User: The target is a DUF1569 domain-containing protein from Chitinophaga.

Target sequence: MIALFPLSQPATLAAVLEKLQPDTTPAWGRMNAQQMIEHLDGIVRHSASDEGTEILSPEETLPKLRRWLETDKPLPKDFMNPVYKDRPPAHPDLETAIRSLHEGLAHFHQVYDLHPEHTSPHPVFGYLDYEGWLRFHQKHFRHHLTQFGLLEE

Starting nanobody binder: QVQLQESGGGLVQPGGSLRLSCAASGFTLEDNAVYWVRQAPGEGREWVSVISWLLEGPYYADSVKGRFTIARDNVKNTLYLLMDSLKSDDTAVYYCAALLLEGYGIRWSLHWGQGTQVTVSS

Backbone model:
Amino acid sequence: MIALFPLSQPATLAAVLEKLQPDTTPAWGRMNAQQMIEHLDGIVRHSASDEGTEILSPEETLPKLRRWLETDKPLPKDFMNPVYKDRPPAHPDLETAIRSLHEGLAHFHQVYDLHPEHTSPHPVFGYLDYEGWLRFHQKHFRHHLTQFGLLEE
Amino acid sequence: QVQLQESGGGLVQPGGSLRLSCAASGFTLEDNAVYWVRQAPGEGREWVSVISWLLEGPYYADSVKGRFTIARDNVKNTLYLLMDSLKSDDTAVYYCAALLLEGYGIRWSLHWGQGTQVTVSS
């Protein structure tokens, strides 16, 4: 099974997201549709930033975790499912959140095109370069798009 | 609310055994990376053991391999650390921790319990 959702073509994502409605419910987890989009956008923008995060995996496990990232295995269900409380959304509506996500992806690609040696930390996988982050995002998008019924298993 | 509560620490002689427990609420231990971490007096935190869904089994720091066992009871949502053959340099506060995604889904953080003291002394 291919666990990657291609992110090189904005039209592919746009076509899949046409089916997403504000009241679309997930098959698992606790996010609503807009929270899911904002979650993806936040992680994408983090990957392109100079903002750090603590690497929480033991150093000895990082090579094995990065090798897992190279496999075709999907993220397991409830992988780091957000623990939400009632908090205001970052955007006024789903359409605006989706537009922000497209902008975040374009920014991600541009940052690494301009700075191909850039790395930023993932709390589980450690420091990732463009290829590592792209692979994570493609698994991560497939995971959440499937969670919300927009892709077949 | 997310909570982690350790128990089972105490004073033990070298060569002794203890079982630490960590009761979790507000999330499912089975679906998250979970850790035992210790901090000796005057030192930084040192990871001890981890269960993660991306690793094909528990991982242990070299200093505890063969002596400590991490286990998870999914029915009770409780993490354990079984410590055998304890040495004086195992003396530390032991924390359980879980890696969770919080807020609007844009921050990762390790959630910590309050810790339980283990003292190995003759």

Advisor: All structures and outcomes discussed here are predictions from a structural model, plausible but not verified by measurement.

User: Does the Leu110Phe mutant enhance binding to the target?

Advisor: Yes, it enhances predicted binding and becomes the working design. Both side chains at this CDR3 position rest against target Leu56, which the larger ring may cover better. Binder Thr28, Asp31 and Asn32 also gain hydrogen bonds to target Asp78.

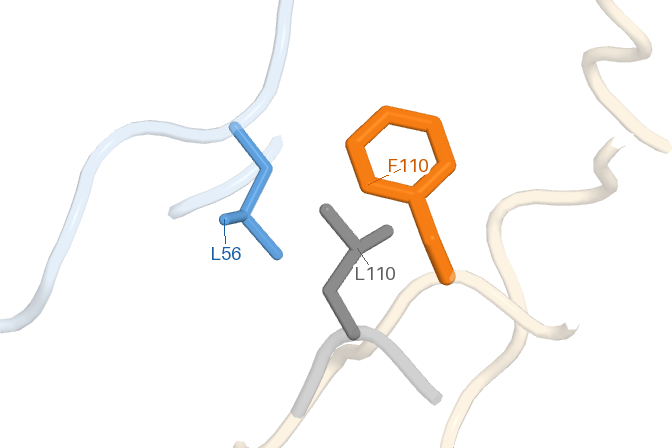
Leu110Phe beside target Leu56, with the old side chain gray, the new one orange and the target blue. These views use one predicted model apiece and draw its polar contacts as dashes; the discussion ignores those that don't recur across predictions.

User: Does Tyr35Phe with Leu100Lys reduce binding?

Advisor: Yes, predicted binding falls sharply. Binder Phe35 keeps the contact with target Pro58, but Lys100 hardly reaches target Val83, where leucine sat snugly. A charged side chain probably suits that nonpolar spot poorly, though neither replacement is tested alone.

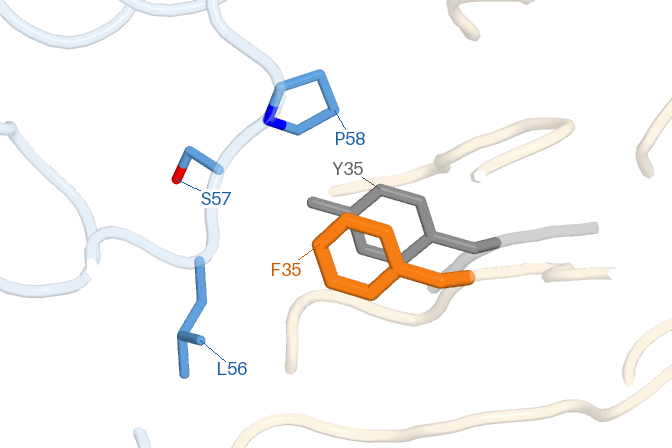
Tyr35Phe with target Leu56, Ser57 and Pro58.

User: Good or bad for binding: Asn32Arg with Leu55Phe?

Advisor: Bad, in the model. The binder shifts, and its residue 32 trades a hydrogen bond to target Asp78 for bonds to the backbone of Asn81 and Pro82. In CDR2, Phe55 keeps target Thr61 and Leu65 but loses Lys64.

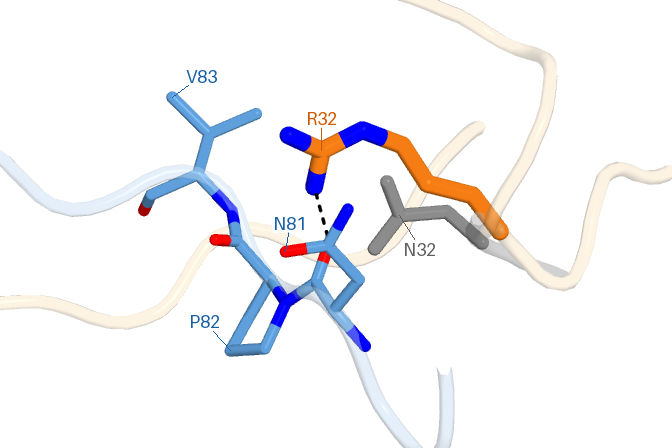
Asn32Arg with target Asn81, Pro82 and Val83, the old binder overlaid on the new pose.

User: What consequence does Asn32Tyr have for binding?

Advisor: Predicted binding becomes weaker. The tyrosine leaves target Asp78 to lie against Met80 and bond to the Asn81 backbone. Binder Thr28 also loses its bonds to Asp78, so the new contacts apparently fail to repay the disruption of CDR1.

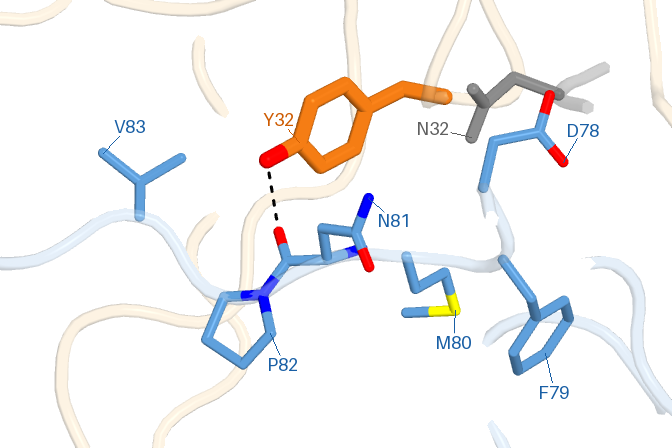
Asn32Tyr with the target stretch from Asp78 to Val83.

User: Predict the outcome of Leu100Tyr on complex formation.

Advisor: Complex formation is predicted to be disfavoured. Tyrosine touches target Val83 as leucine did, so that contact explains little. The cost may be indirect, since binder Thr28 again loses its bonds to target Asp78.

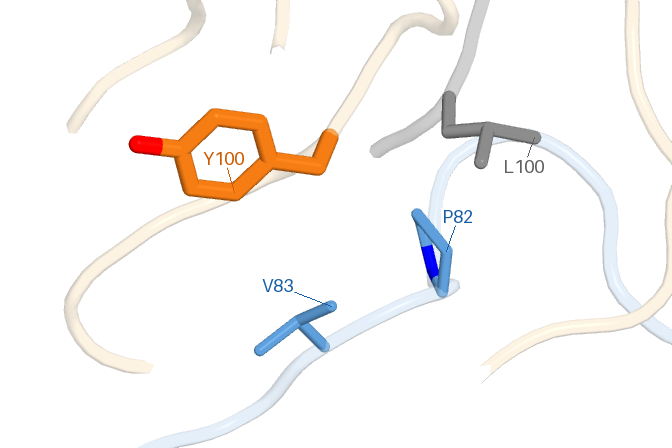
Leu100Tyr with target Pro82 and Val83.

User: Does the mutant with Tyr59Arg and Gly105Arg enhance binding?

Advisor: No, it greatly reduces predicted binding. In the working design, Tyr59 leans on target Lys64, and Gly105 grazes target His39, Gly42 and Ile43. The mutant cannot be placed reliably, so charge repulsion near Lys64 and crowding at the glycine site are only guesses.

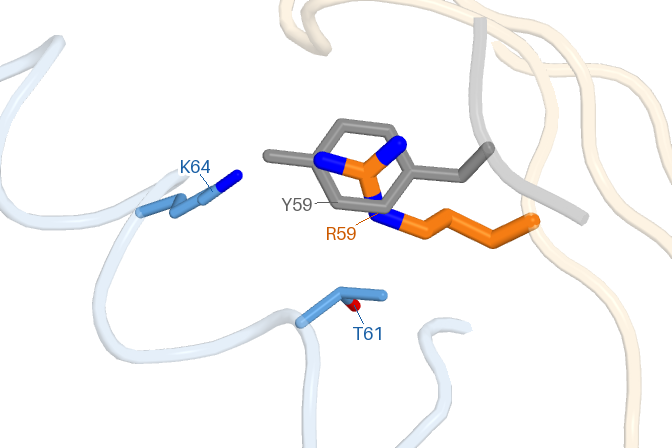
Tyr59Arg with target Thr61 and Lys64.

User: Does Asn32His reduce binding?

Advisor: Yes, the predicted loss is large. Histidine only brushes target Asp78 and Asn81, and the hydrogen bonds from binder residues 32 and 28 to Asp78 disappear. Nothing new seems to compensate in this mutant.

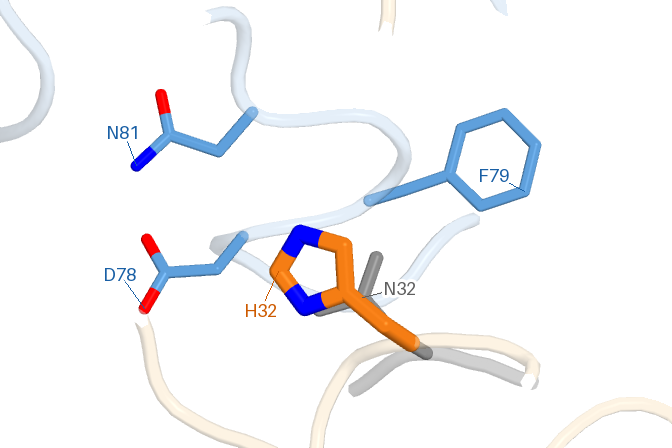
Asn32His with target Asp78, Phe79 and Asn81.

User: Good or bad for binding: Trp108Tyr?

Advisor: Good, by prediction, and it joins Phe110 in the working design. This CDR3 ring gives up target Met80 but keeps Phe79, Pro123 and Val124. It adds a hydrogen bond to the Phe79 backbone, suggesting that this nonpolar patch rewards a ring with a polar tip.

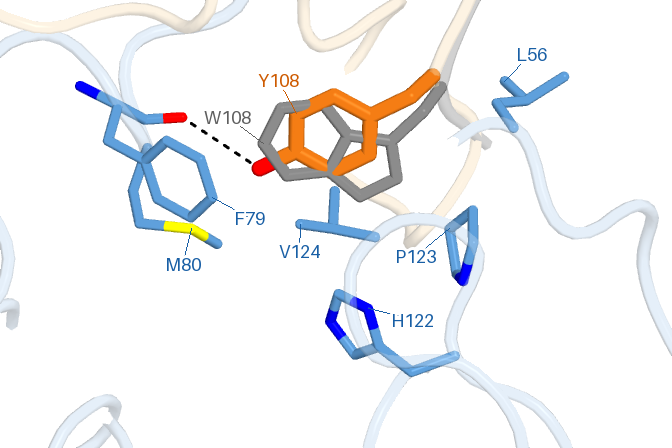
Trp108Tyr with target Phe79, Met80, Pro123 and Val124.

User: What consequence do Leu54Tyr, Tyr59Val and Phe110Leu have together?

Advisor: Modelled binding becomes much weaker. Binder residue 54 exchanges target Phe79 and Phe125 for Val124, residue 59 loses target Lys64, and residue 110 lets go of target Leu56. The backbone bond between binder Leu101 and target Val83 also breaks. No single replacement can be blamed.

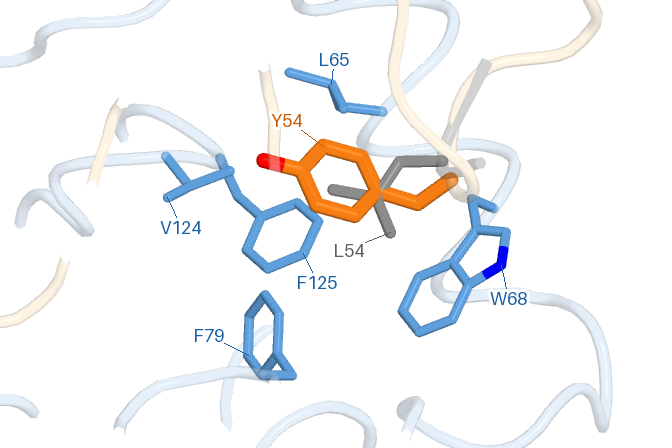
Leu54Tyr with target Leu65, Trp68, Phe79, Val124 and Phe125.

User: Predict the outcome of Leu54Val, Leu99Val and Tyr104Phe on complex formation.

Advisor: It is predicted to be strongly disfavoured. The binder shifts, and its shorter Val54 loses target Leu65 and Phe79, although Val99 adds target Met80 and Pro123. Binder Phe104 loses most of the tyrosine's partners, including a backbone hydrogen bond to target His39. Those losses plausibly outweigh the gains.

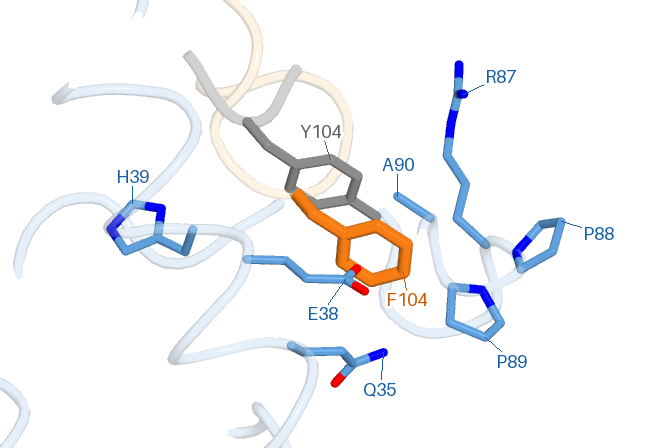
Tyr104Phe with target Gln35, Glu38, His39 and Pro89, the old binder overlaid on the new pose.

User: Does the Gly103Tyr mutant enhance binding?

Advisor: No, predicted binding is essentially unaltered, and glycine stays. A backbone hydrogen bond from CDR3 to target Tyr84 gives way to glancing contacts with Pro82, Asp86 and Arg87, apparently an even trade.

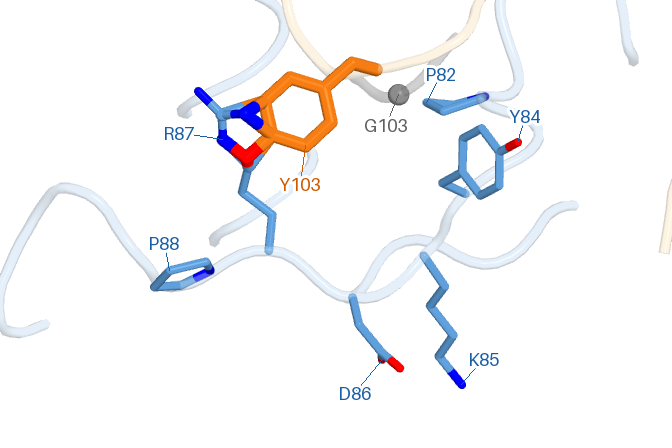
Gly103Tyr with target Pro82, Tyr84, Asp86 and Arg87.

User: Does Leu55Phe with Tyr104Ile reduce binding?

Advisor: Yes, it is expected to. Binder Phe55 adds target Lys64, but Ile104 loses target Met31, Pro82, Lys85 and Asp86, and its backbone bond moves from His39 to Arg87. Binder Tyr108 also loses its bond to target Phe79. The smaller footprint at 104 may contribute.

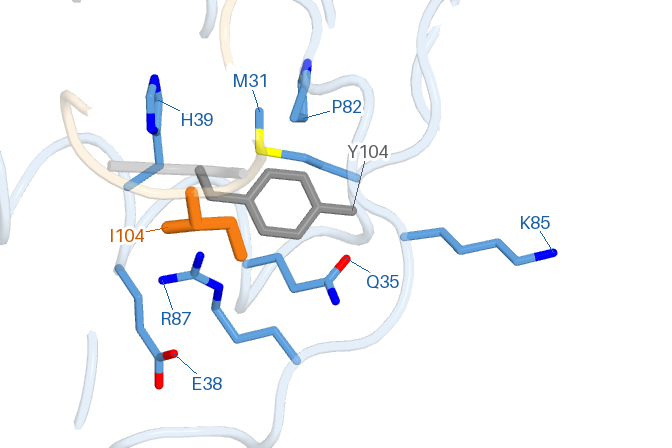
Tyr104Ile with target Met31, Gln35, His39 and Arg87.

User: Good or bad for binding: Asp31Gln, Leu54Tyr and Tyr108Trp?

Advisor: Bad, as modelled. Binder Gln31 keeps its contacts while removing a negative charge near target Asp78, which could help in principle. However, binder Tyr54 loses target Phe79 and Phe125, and Trp108 lacks the bond to the target's Phe79 backbone, perhaps masking any benefit.

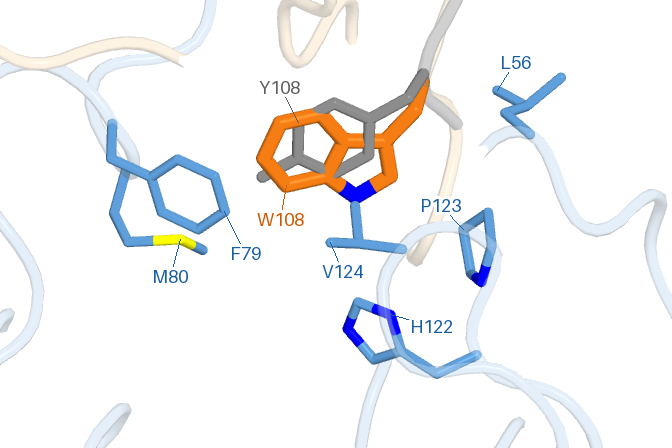
Tyr108Trp with target Phe79, Met80, Pro123 and Val124.

User: What consequence does Ala33Leu with Trp53Val have?

Advisor: Predicted binding becomes stronger, and both enter the working design. In CDR1, Leu33 reaches target Val124, where alanine had no lasting contact. In CDR2, Val53 only skims target Trp68 and Pro76, which tryptophan lay against, and binder Tyr108 loses its bond to target Phe79. Moving bulk between the loops may improve the fit, but the contacts do not clearly explain the gain.

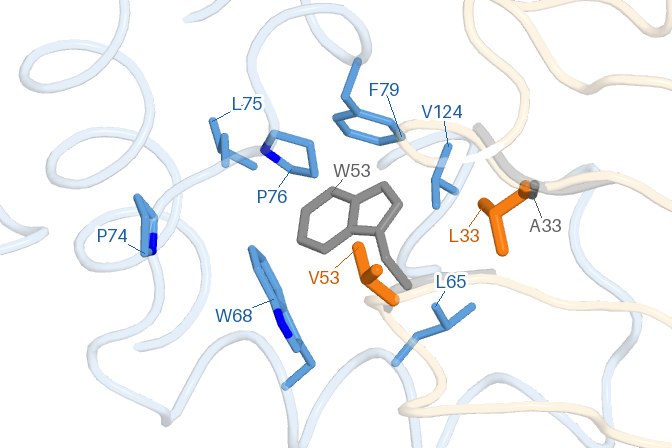
Trp53Val and Ala33Leu with target Trp68, Pro76 and Val124.

User: Predict the outcome of Leu29Ile on complex formation.

Advisor: It is predicted to leave complex formation about the same, so leucine stays. Neither side chain at this CDR1 position makes a lasting contact with the target.

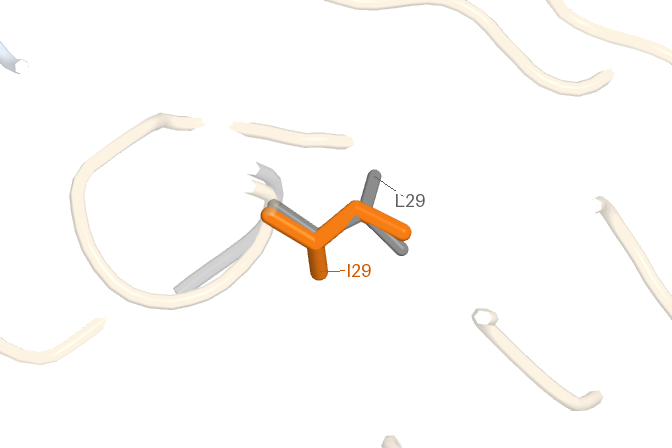
Leu29Ile, with no target residue near enough to draw.

User: Does the mutant with Asn32His, Leu101Gln and Ile106Leu enhance binding?

Advisor: Yes, it enhances predicted binding, and the working design takes all three. Binder Gln101 keeps target Pro82, leaves Met80 and bonds to the Asn81 backbone, while binder Gly103 takes over the backbone bond to target Val83. Binder Leu106 swaps target His46 for His122, and His32 touches target Asp78 without asparagine's hydrogen bond. Since Asn32His alone was harmful earlier, its changed surroundings probably accommodate or offset it.

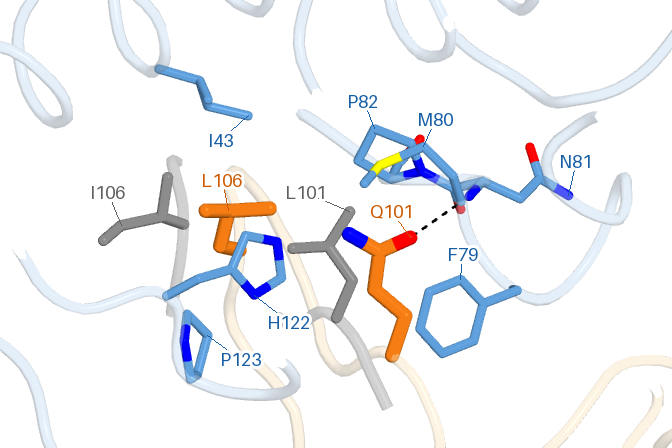
Ile106Leu and Leu101Gln with target Ile43, Asn81, Pro82, His122 and Pro123.

User: Does Tyr104Trp with Leu106Ile reduce binding?

Advisor: Yes, it reduces computed binding. Binder Trp104 spreads onto target Met31, Gln35 and Lys85 and bonds to His39, but loses hydrogen bonds to Val83 and Arg87. Binder Ile106 returns from target His122 to His46, and Gln101 loses its bond to target Asn81. Broader contact seemingly cannot replace those bonds.

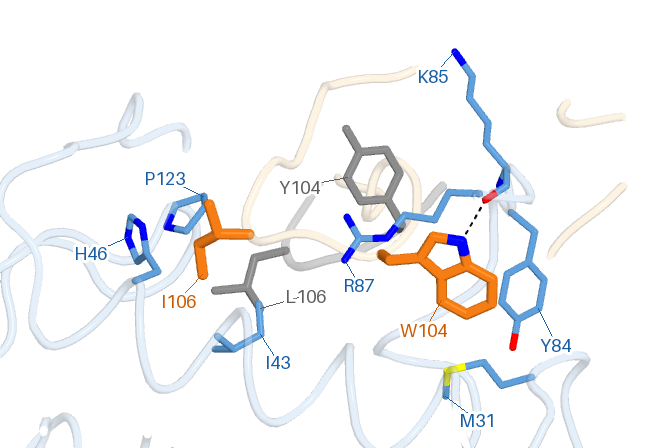
Tyr104Trp and Leu106Ile with target Met31, Ile43, His46, Tyr84 and Arg87.

User: Which design is best overall?

Advisor: The one carrying Asn32His, Ala33Leu, Trp53Val, Leu101Gln, Ile106Leu, Trp108Tyr and Leu110Phe. It is predicted to bind far better than the start, with a confidently modelled interface.

Its sequence: QVQLQESGGGLVQPGGSLRLSCAASGFTLEDHLVYWVRQAPGEGREWVSVISVLLEGPYYADSVKGRFTIARDNVKNTLYLLMDSLKSDDTAVYYCAALLQEGYGLRYSFHWGQGTQVTVSS

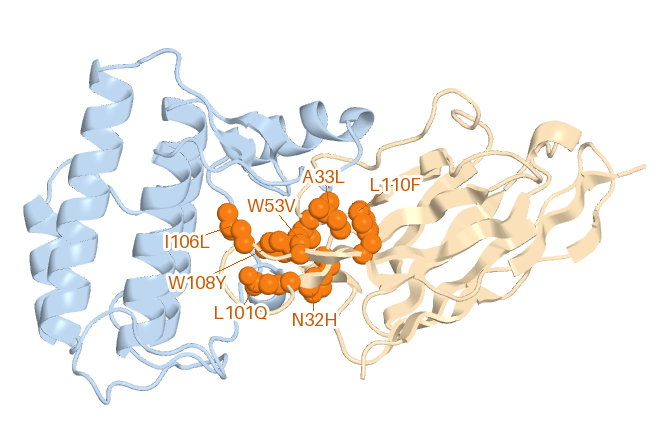
The final complex, with the target pale blue, the binder pale orange and the changed side chains as orange spheres.

User: What does this target want from a binder?

Advisor: The predictions favour nonpolar contacts supported by hydrogen bonds to the target's loop from Asp78 to Tyr84. In CDR3, the clearest preferences come from single replacements: phenylalanine at 110 against target Leu56, and tyrosine at 108, which bonds to the target's Phe79 backbone in the final design.

Evidence from combined replacements is less direct. It favours leucines at binder positions 33, 54 and 55 around target Leu65 and Trp68, alongside a small valine at 53. It also supports glutamine at 101 by target Asn81, leucine at 106 by target Ile43 and Pro123, and tyrosines at 59 and 104 against target Lys64 and Arg87, respectively.

The predictions discourage replacing binder Leu100 with tyrosine, and every mutant that introduces arginine or lysine, or alters Leu54 or Tyr104, fares worse, though always alongside other changes. They also argue against loosening CDR1's hold on target Asp78 without compensation: histidine at binder position 32 is favoured only in combination.